Variants of an antibody Fv against a bacterial ASCH domain-containing protein

The target is a bacterial ASCH domain-containing protein, and the sequence used may be one domain of it.

Target sequence: MPCNILLISIKPEYANKIFEEQTKQVELRRVRTRVKTGDIVIVYASSPKKTFLGFFEVNFVVEKKASKNGLKEFWEQVKDHAGIKRKDFYKYYEGASVAVGIFFINAKKFENPIELHRLKEKISYLRPPQSYRYLNETEYKTIMLLGGENSYIMANKQTTNINY

Starting Fv: VH: QVQLVQSGAEVKKPGASVKVSCKASGYLFLLDVIHWVRQAPGQGLEWMGRIKVDNGDTKYAPRLQDRVTMTRDTSTSTVYMELSSLRSEDTAVYYCARLLGGEGASDYWGQGTTVTVSS VL: DVVMTQSPLSLPVTLGQPASISCKSSQSVLVSDGDSLLNWFQQRPGQSPRRLIYEASDRDSGVPDRFSGSGSGTDFTLKISRVEAEDVGVYYCMQTLGGKATFGQGTRLEIK

The two are predicted to dock like this:
Amino acid sequence: MPCNILLISIKPEYANKIFEEQTKQVELRRVRTRVKTGDIVIVYASSPKKTFLGFFEVNFVVEKKASKNGLKEFWEQVKDHAGIKRKDFYKYYEGASVAVGIFFINAKKFENPIELHRLKEKISYLRPPQSYRYLNETEYKTIMLLGGENSYIMANKQTTNINY
Amino acid sequence: QVQLVQSGAEVKKPGASVKVSCKASGYLFLLDVIHWVRQAPGQGLEWMGRIKVDNGDTKYAPRLQDRVTMTRDTSTSTVYMELSSLRSEDTAVYYCARLLGGEGASDYWGQGTTVTVSS
Amino acid sequence: DVVMTQSPLSLPVTLGQPASISCKSSQSVLVSDGDSLLNWFQQRPGQSPRRLIYEASDRDSGVPDRFSGSGSGTDFTLKISRVEAEDVGVYYCMQTLGGKATFGQGTRLEIK
């Protein structure tokens, strides 16, 4: 089963917590996604950084109703790994109907972080998303190659070649 | 709640190696970043390095990088720190710790393992 | 490597009086989002260390409000507004820039 490849826009503060501080291992969202275990997520640090910083692999996804009790339970699940203060967590979920946690492993900063303008020289139509979007194979391979992650491309190719 | 339980005290001769274990419980071990910190008698804290459990990626203090190796075993929820070519100045209490940022109980330390290096 | 320098190294203080501990880094520990990756730890006699402050000024849960941190970039201060007997111990600053860490030398706080 082929994995999804996503591009997610994250504020530089939280992207730094993934790759520089290494204190964030769950990405918080207010909308459902179709991501699942094994999916690859490329992280674009939004303005002012405008840089593709690295990637992570989805471990599992938690979804809770964004009620008072639901958020209390969700906070206890994510507080040690989300890199977010309690006040900011509850502010983020004001008015939300659902709370989603994308728990990830194998986060790796690119050897060569890629500025948006340089990536557009290779893929002129590429637009970073407001929140997230799926990548096609050409986008994925180009980003991973420019980022210096050729060996990861080869591993994914072998996984998709299994015939049953 | 996270607990970090370390292996027992060790007595070693100069030139030997020591391997200290740190078993994690109660949390998603694959998400952890485990640091090792030592403290010689009457001295301050010295950061030795850290290991990311999910992929085994390590960073070591430059002073120790030629002698320290950190590994993990995800099947037993255990990380290891091995220090080779021991010297008397390596006599210390060795701690494993979760030194994550953020509010709450994210700061967890093992009980410490005393390593004594004497001839 | 980032070197962390604390002063004073020994701090005798009278119960109920304020205490102040300085920490300086050899290079900025400021990240692009404006946070300084500077922590303060307390080690009571015979115990493992305990974090008091993270990101220079944010108090950890359960830490009394008499503890406060300030500073940015390279210069940081830990203040105790009214020292209590239970505050005896050694205080360490620690930076975590780049996923590595470096401790200061420690400041021993004692009651006069």

The site spans helices, strands and loops of the target. It combines hydrophobic strand residues (F60, F103, I105) with acidic (E20, E21, D80) and basic (K17, K85, R86) side chains. Binder residues carry the prefix VH or VL and are numbered sequentially along each chain, not by an antibody scheme. All structures and binding outcomes are computed predictions, with no experimental affinity data behind them. Each design is built on and compared with the baseline, the best design so far.

1. The variant with VH E103->D, VL D33->G and VL T96->S is predicted to perform better than the starting Fv. VL G33 removes a carboxylate that lies close to target E13 and E21, plausibly easing repulsion. VH D103 trades a salt bridge with target R86 for packing against K85, and VL S96 grazes target E20. No mutation is isolated, and all three enter the baseline.

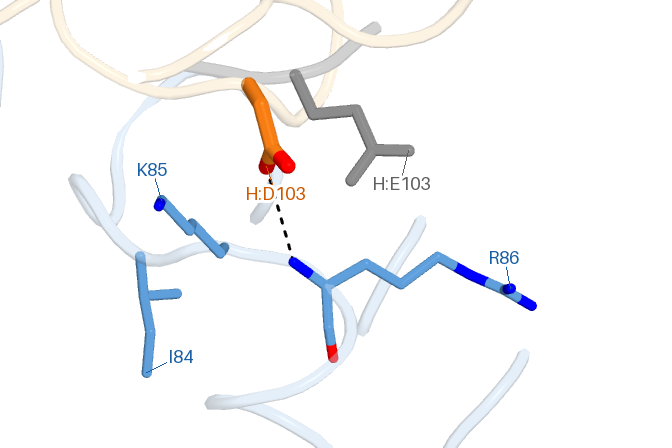
VH E103->D near target K85 and R86, with the old side chain gray, the new one orange and target residues blue. Here and below, any dashes link polar atoms that lie close in one sampled model; some don't hold up in repeat predictions, and the text doesn't count them.

2. Under VH D32->E, VH L100->Y, VH D103->Y and VL G99->Y, predicted affinity holds about steady. VH E32 hydrogen-bonds to target H81, VH Y103 rests on G83 and K85, and VL Y99 shifts contact from E20 to E21 and Q22. Losses may offset these gains: VH Y100 leaves target D80, and VL E55 loses its salt bridge with K17. The baseline stands.

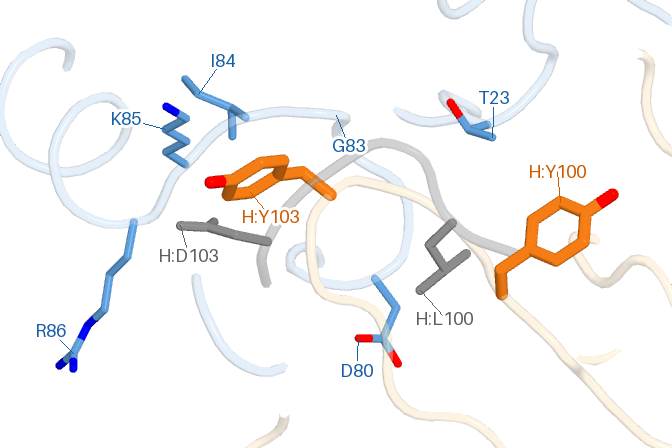
VH D103->Y and VH L100->Y with target D80, G83 and K85.

3. Carrying VH L30->Y and VH N55->D, the binder is expected to attach more firmly. In CDR-H1, the tyrosine keeps leucine's packing against target I105 and adds a hydrogen bond to N59. VH position 55 only brushes target N106 either way. The new bond may help, but its share is unresolved. Both mutations are kept.

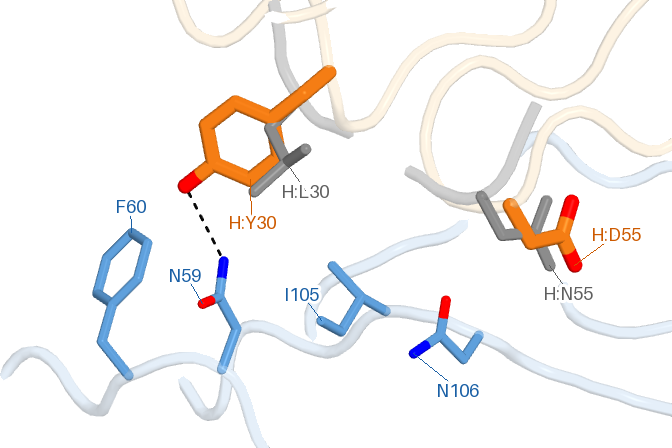
VH L30->Y and VH N55->D with target N59, I105 and N106.

4. VH L28->V with VL S32->H is expected to weaken binding greatly. The shorter valine retains target H81 but no longer reaches F60 or F103, suggesting a loss of hydrophobic burial. VH D32 also loses a hydrogen bond to target H81. New packing of VL H32 against target P12, P48 and K49 does not rescue the design, which is dropped.

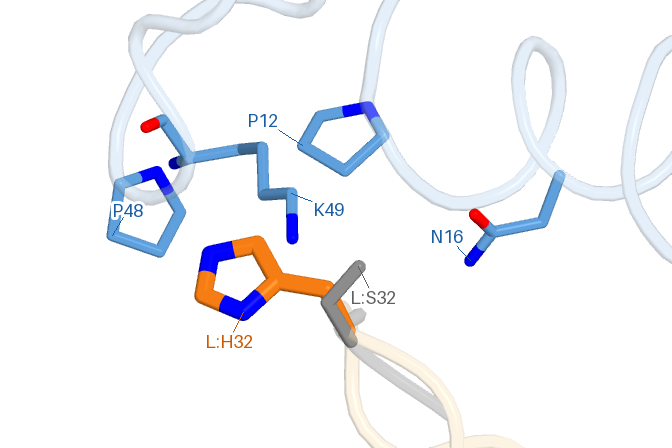
VL S32->H with target P12, N16, P48 and K49.

5. For VH D107->R, predicted affinity is improved. Neither side chain at this CDR-H3 position holds a stable contact, so contacts do not explain the gain. Reversing the charge might suit acidic target residues such as D80 at longer range. The mutation joins the baseline.

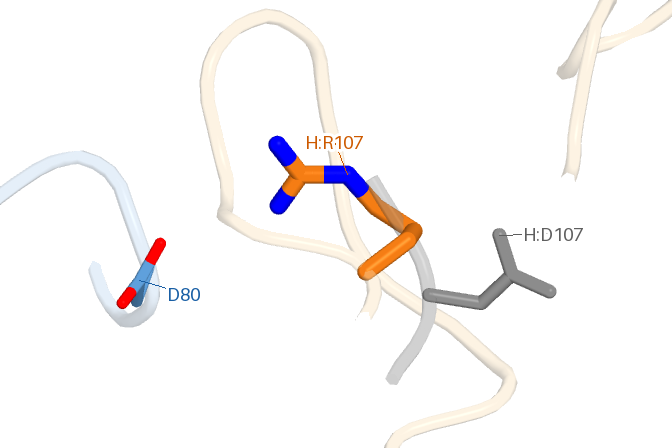
VH D107->R with target D80.

6. The variant with VH D54->T, VH R98->F and VL D35->S is predicted to perform far worse than the baseline. Phenylalanine cannot replace the arginine's salt bridge to target D80. VH T54 stays against target I105 but loses the hydrogen bond to the N106 backbone, and VH Y30 disengages from N59 and I105. VL S35 gives up only marginal contacts. None of the mutations is retained.

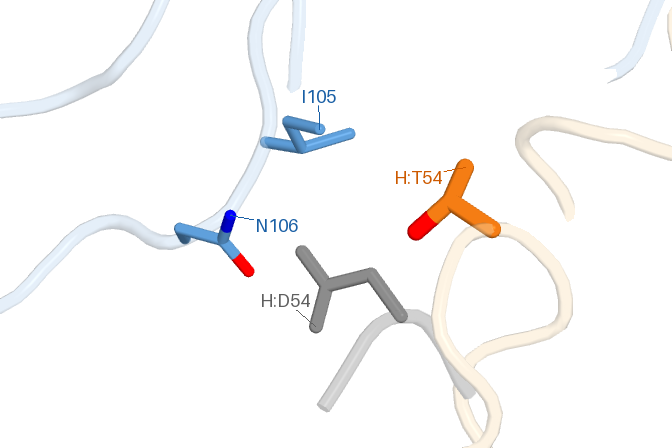
VH D54->T with target I105 and N106.

7. Under VH Y30->L, VH G104->A, VL G33->A and VL D35->N, predicted affinity goes up. The restored leucine covers target I105 without bonding to N59, so that bond appears dispensable. Neither alanine makes a lasting contact. VL N35 removes a negative charge near target E21, a possible benefit, though the contacts explain little here. All four are carried forward.

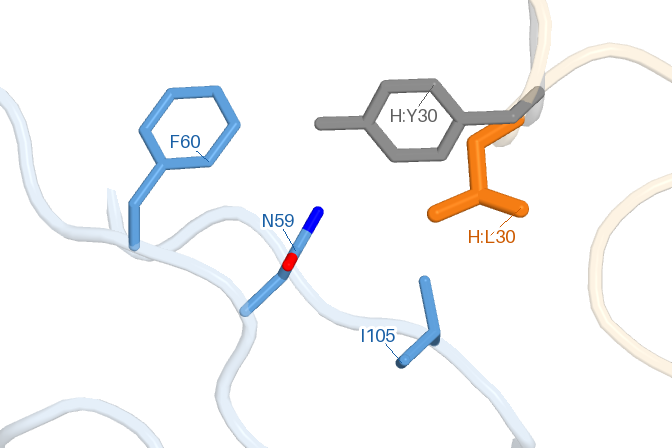
VH Y30->L with target N59, F60 and I105.

8. Carrying VH L30->H, VH D32->H, VH D55->S and VL D58->E, the binder is expected to attach much less firmly. VH H30 bonds to target N59 but leaves I105, suggesting that nonpolar packing matters more there. VH H32 and VH S55 remain peripheral. VL E58 preserves the salt bridge to target K85, while VL E55 loses its own. The baseline is unchanged.

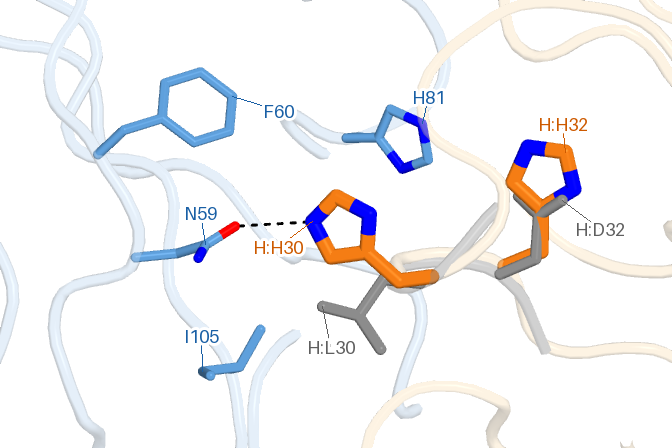
VH L30->H and VH D32->H with target N59, H81 and I105.

9. VH S106->F with VL G98->D is expected to weaken binding sharply. The phenyl ring lies against target D80 but cannot supply serine's hydrogen bond, and VH R98 loses its packing there. VL D98 places a carboxylate beside target E20, where repulsion is likely. Either mutation could be responsible, and both are discarded.

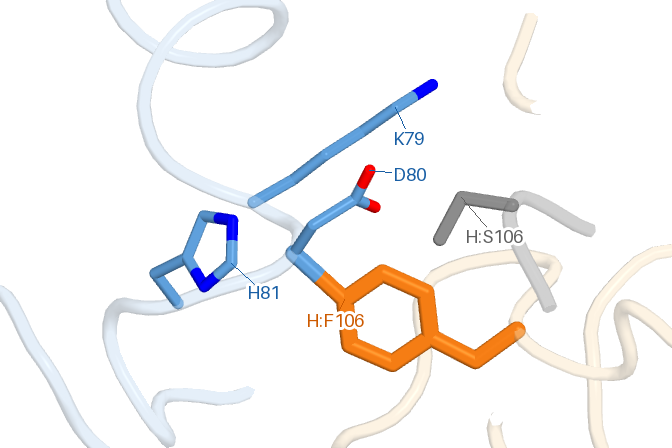
VH S106->F with target K79, D80 and H81.

10. For VH K52->N, VH D54->F, VL E55->D and VL D58->Q, predicted affinity is severely compromised. In the baseline, the two VH residues hydrogen-bond to the target backbone at A107 and N106, and the VL pair supplies salt bridges to target K17 and K85. The variant cannot be placed reliably on the target, so its contacts are unknown. It is set aside.

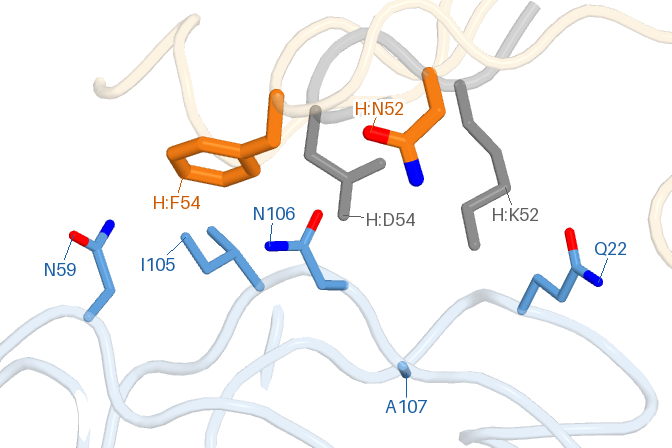
VH D54->F and VH K52->N with target I105, N106 and A107.

11. The variant with VH L28->S, VH R50->H and VH S106->N is predicted to perform far worse than the baseline. VH S28 gains a hydrogen bond to target H81 but, like valine, misses F60. VH H50 and VH N106 lose the hydrogen bonds to target Q22 and D80, respectively, and VH K52 releases A107. The cost cannot be apportioned, and the baseline stays.

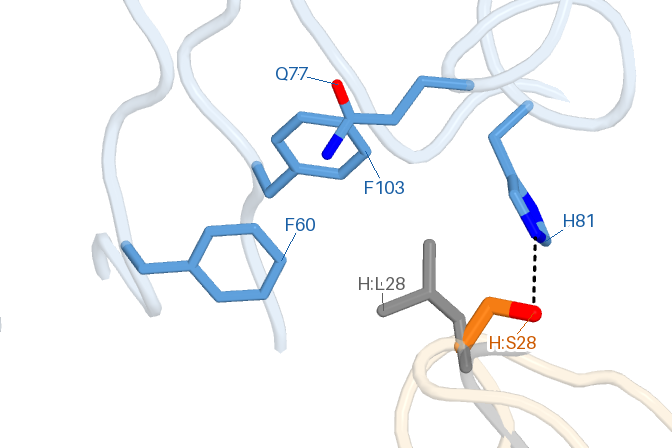
VH L28->S with target F60, H81 and F103.

12. Under VH L30->I, predicted affinity is essentially level. Isoleucine sits against target I105 as leucine does, consistent with a need for hydrophobic contact rather than one exact shape. The baseline keeps leucine.

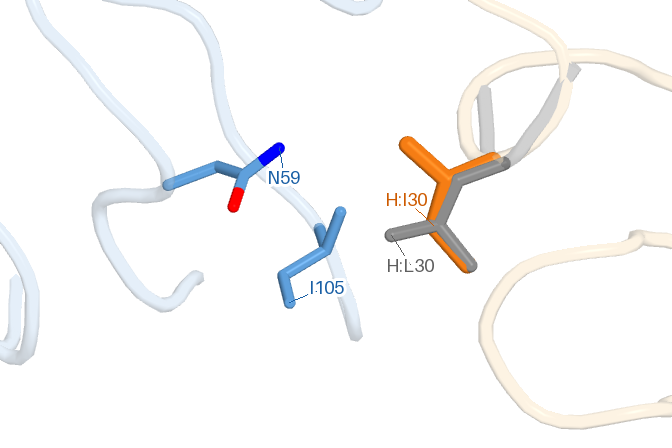
VH L30->I with target N59 and I105.

13. Carrying VH D55->P and VH L100->Y, the binder is expected to attach far less firmly. The original residues only skim the target, at N106 and at E21 and T23, and the variant has no dependable modelled pose. Because VH Y100 is tolerated in design 2, proline may be distorting CDR-H2, although the backgrounds differ. Neither mutation is kept.

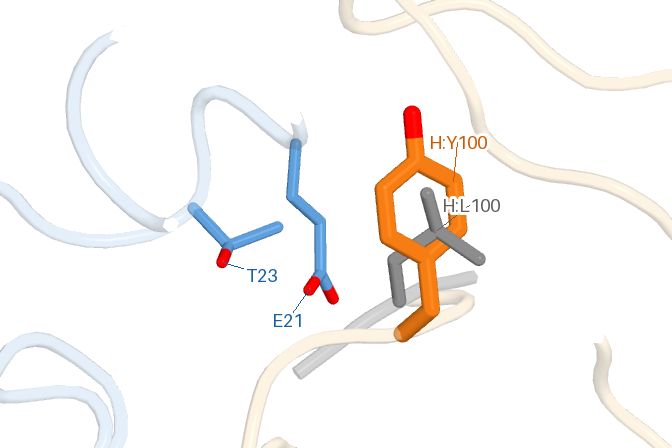
VH L100->Y with target E21 and T23.

14. Together, VH V33->L, VH G101->D, VH R107->N and VL Y54->R are expected to weaken binding greatly. VH L33 gains packing against target Q22, and VH D101 forms a salt bridge with K17 but approaches the like-charged E21. Framework VL R54 likewise sets a positive charge near target K17. VH K52 loses its bond to target A107, VH R98 loses its packing against D80, and the arginine favored in design 5 is gone. The design is dropped.

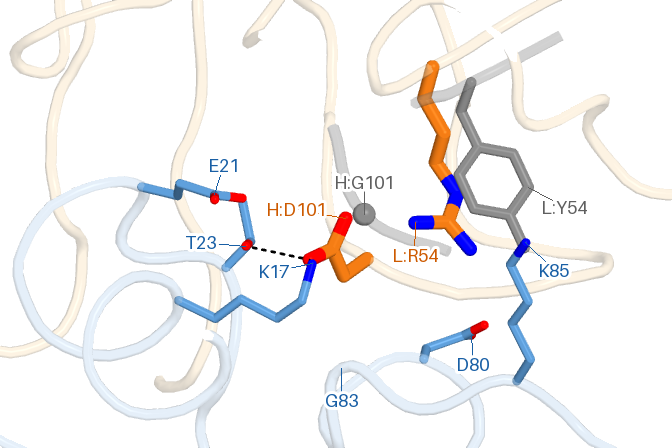
VH G101->D and VL Y54->R with target K17, E21 and T23.

15. For VH V33->L, VH D103->N and VL L37->T, predicted affinity is strongly reduced. VH N103 remains marginal, the smaller VL T37 nearly loses target E21, and VL G99 loses its backbone bond to E20. As in design 14, VH L33 meets target Q22 while VH K52 and VH R98 lose the same contacts, hinting that its extra bulk shifts the interface. The baseline stands.

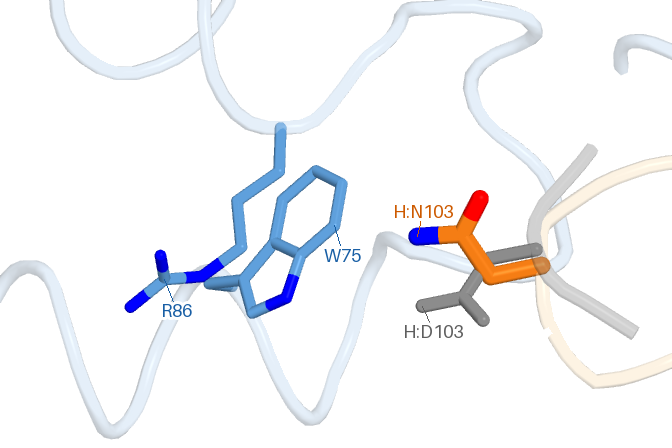
VH D103->N with target W75 and R86.

16. The variant with VH D55->N and VH L100->P is predicted to perform far worse than the baseline. VH N55 still just brushes target N106, while VH P100 settles against D80. New VL hydrogen bonds reach target N16 and E21, but the bonds to the A107 and E20 backbones disappear, as does the salt bridge from VL E55 to target K85. Proline may reshape CDR-H3, though its effect is not isolated. Neither mutation is adopted.

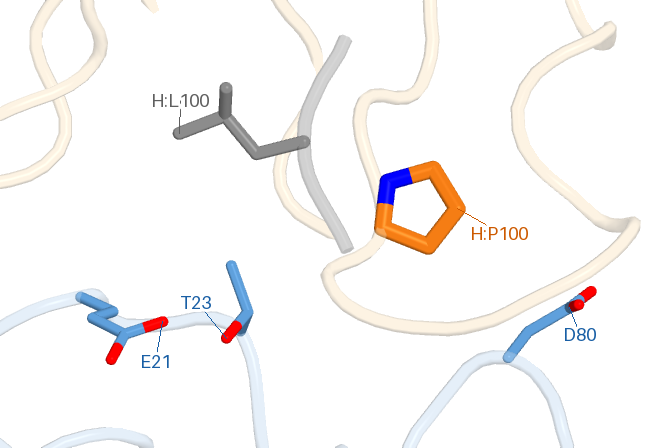
VH L100->P with target E21, T23 and D80.

Design 7 is the best overall and is predicted to bind far better than the start. Its net mutations are N55->D, E103->D, G104->A and D107->R in VH, and D33->A, D35->N and T96->S in VL.

Final Fv: VH: QVQLVQSGAEVKKPGASVKVSCKASGYLFLLDVIHWVRQAPGQGLEWMGRIKVDDGDTKYAPRLQDRVTMTRDTSTSTVYMELSSLRSEDTAVYYCARLLGGDAASRYWGQGTTVTVSS VL: DVVMTQSPLSLPVTLGQPASISCKSSQSVLVSAGNSLLNWFQQRPGQSPRRLIYEASDRDSGVPDRFSGSGSGTDFTLKISRVEAEDVGVYYCMQSLGGKATFGQGTRLEIK

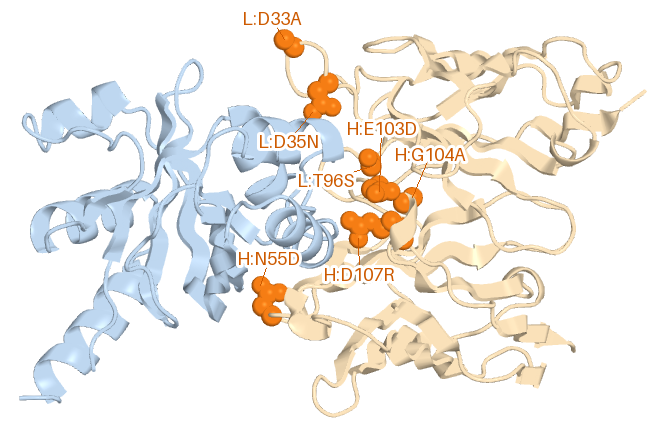
The final complex, with the target pale blue, the binder pale orange and side chains that differ from the start as orange spheres.

The predictions favor hydrophobic CDR-H1 side chains over the target's strands: VH L28 reaching F60, VH L31 against F103, and leucine, isoleucine or tyrosine at VH position 30 covering I105. Polar anchors surround them. VH R50 hydrogen-bonds to target Q22, VH K52 and VH D54 bond to the A107 and N106 backbones, and VH R98 and VH S106 hold target D80. Arginine is preferred to aspartate at VH position 107.

In VL, the predictions favor acids where they meet target lysines, with VL E55 and VL D58 facing K85 and the former also K17. Neutral residues appear to suit VL positions 33 and 35, near target E13 and E21, while VL L37 rests on target E21 and VL G99 bonds to the E20 backbone. The features to avoid, all inferred from combined mutations, are short side chains at VH position 28, extra bulk at VH position 33, proline at VH positions 55 and 100, like charges beside target K17, E20 or E21, and loss of the polar anchors.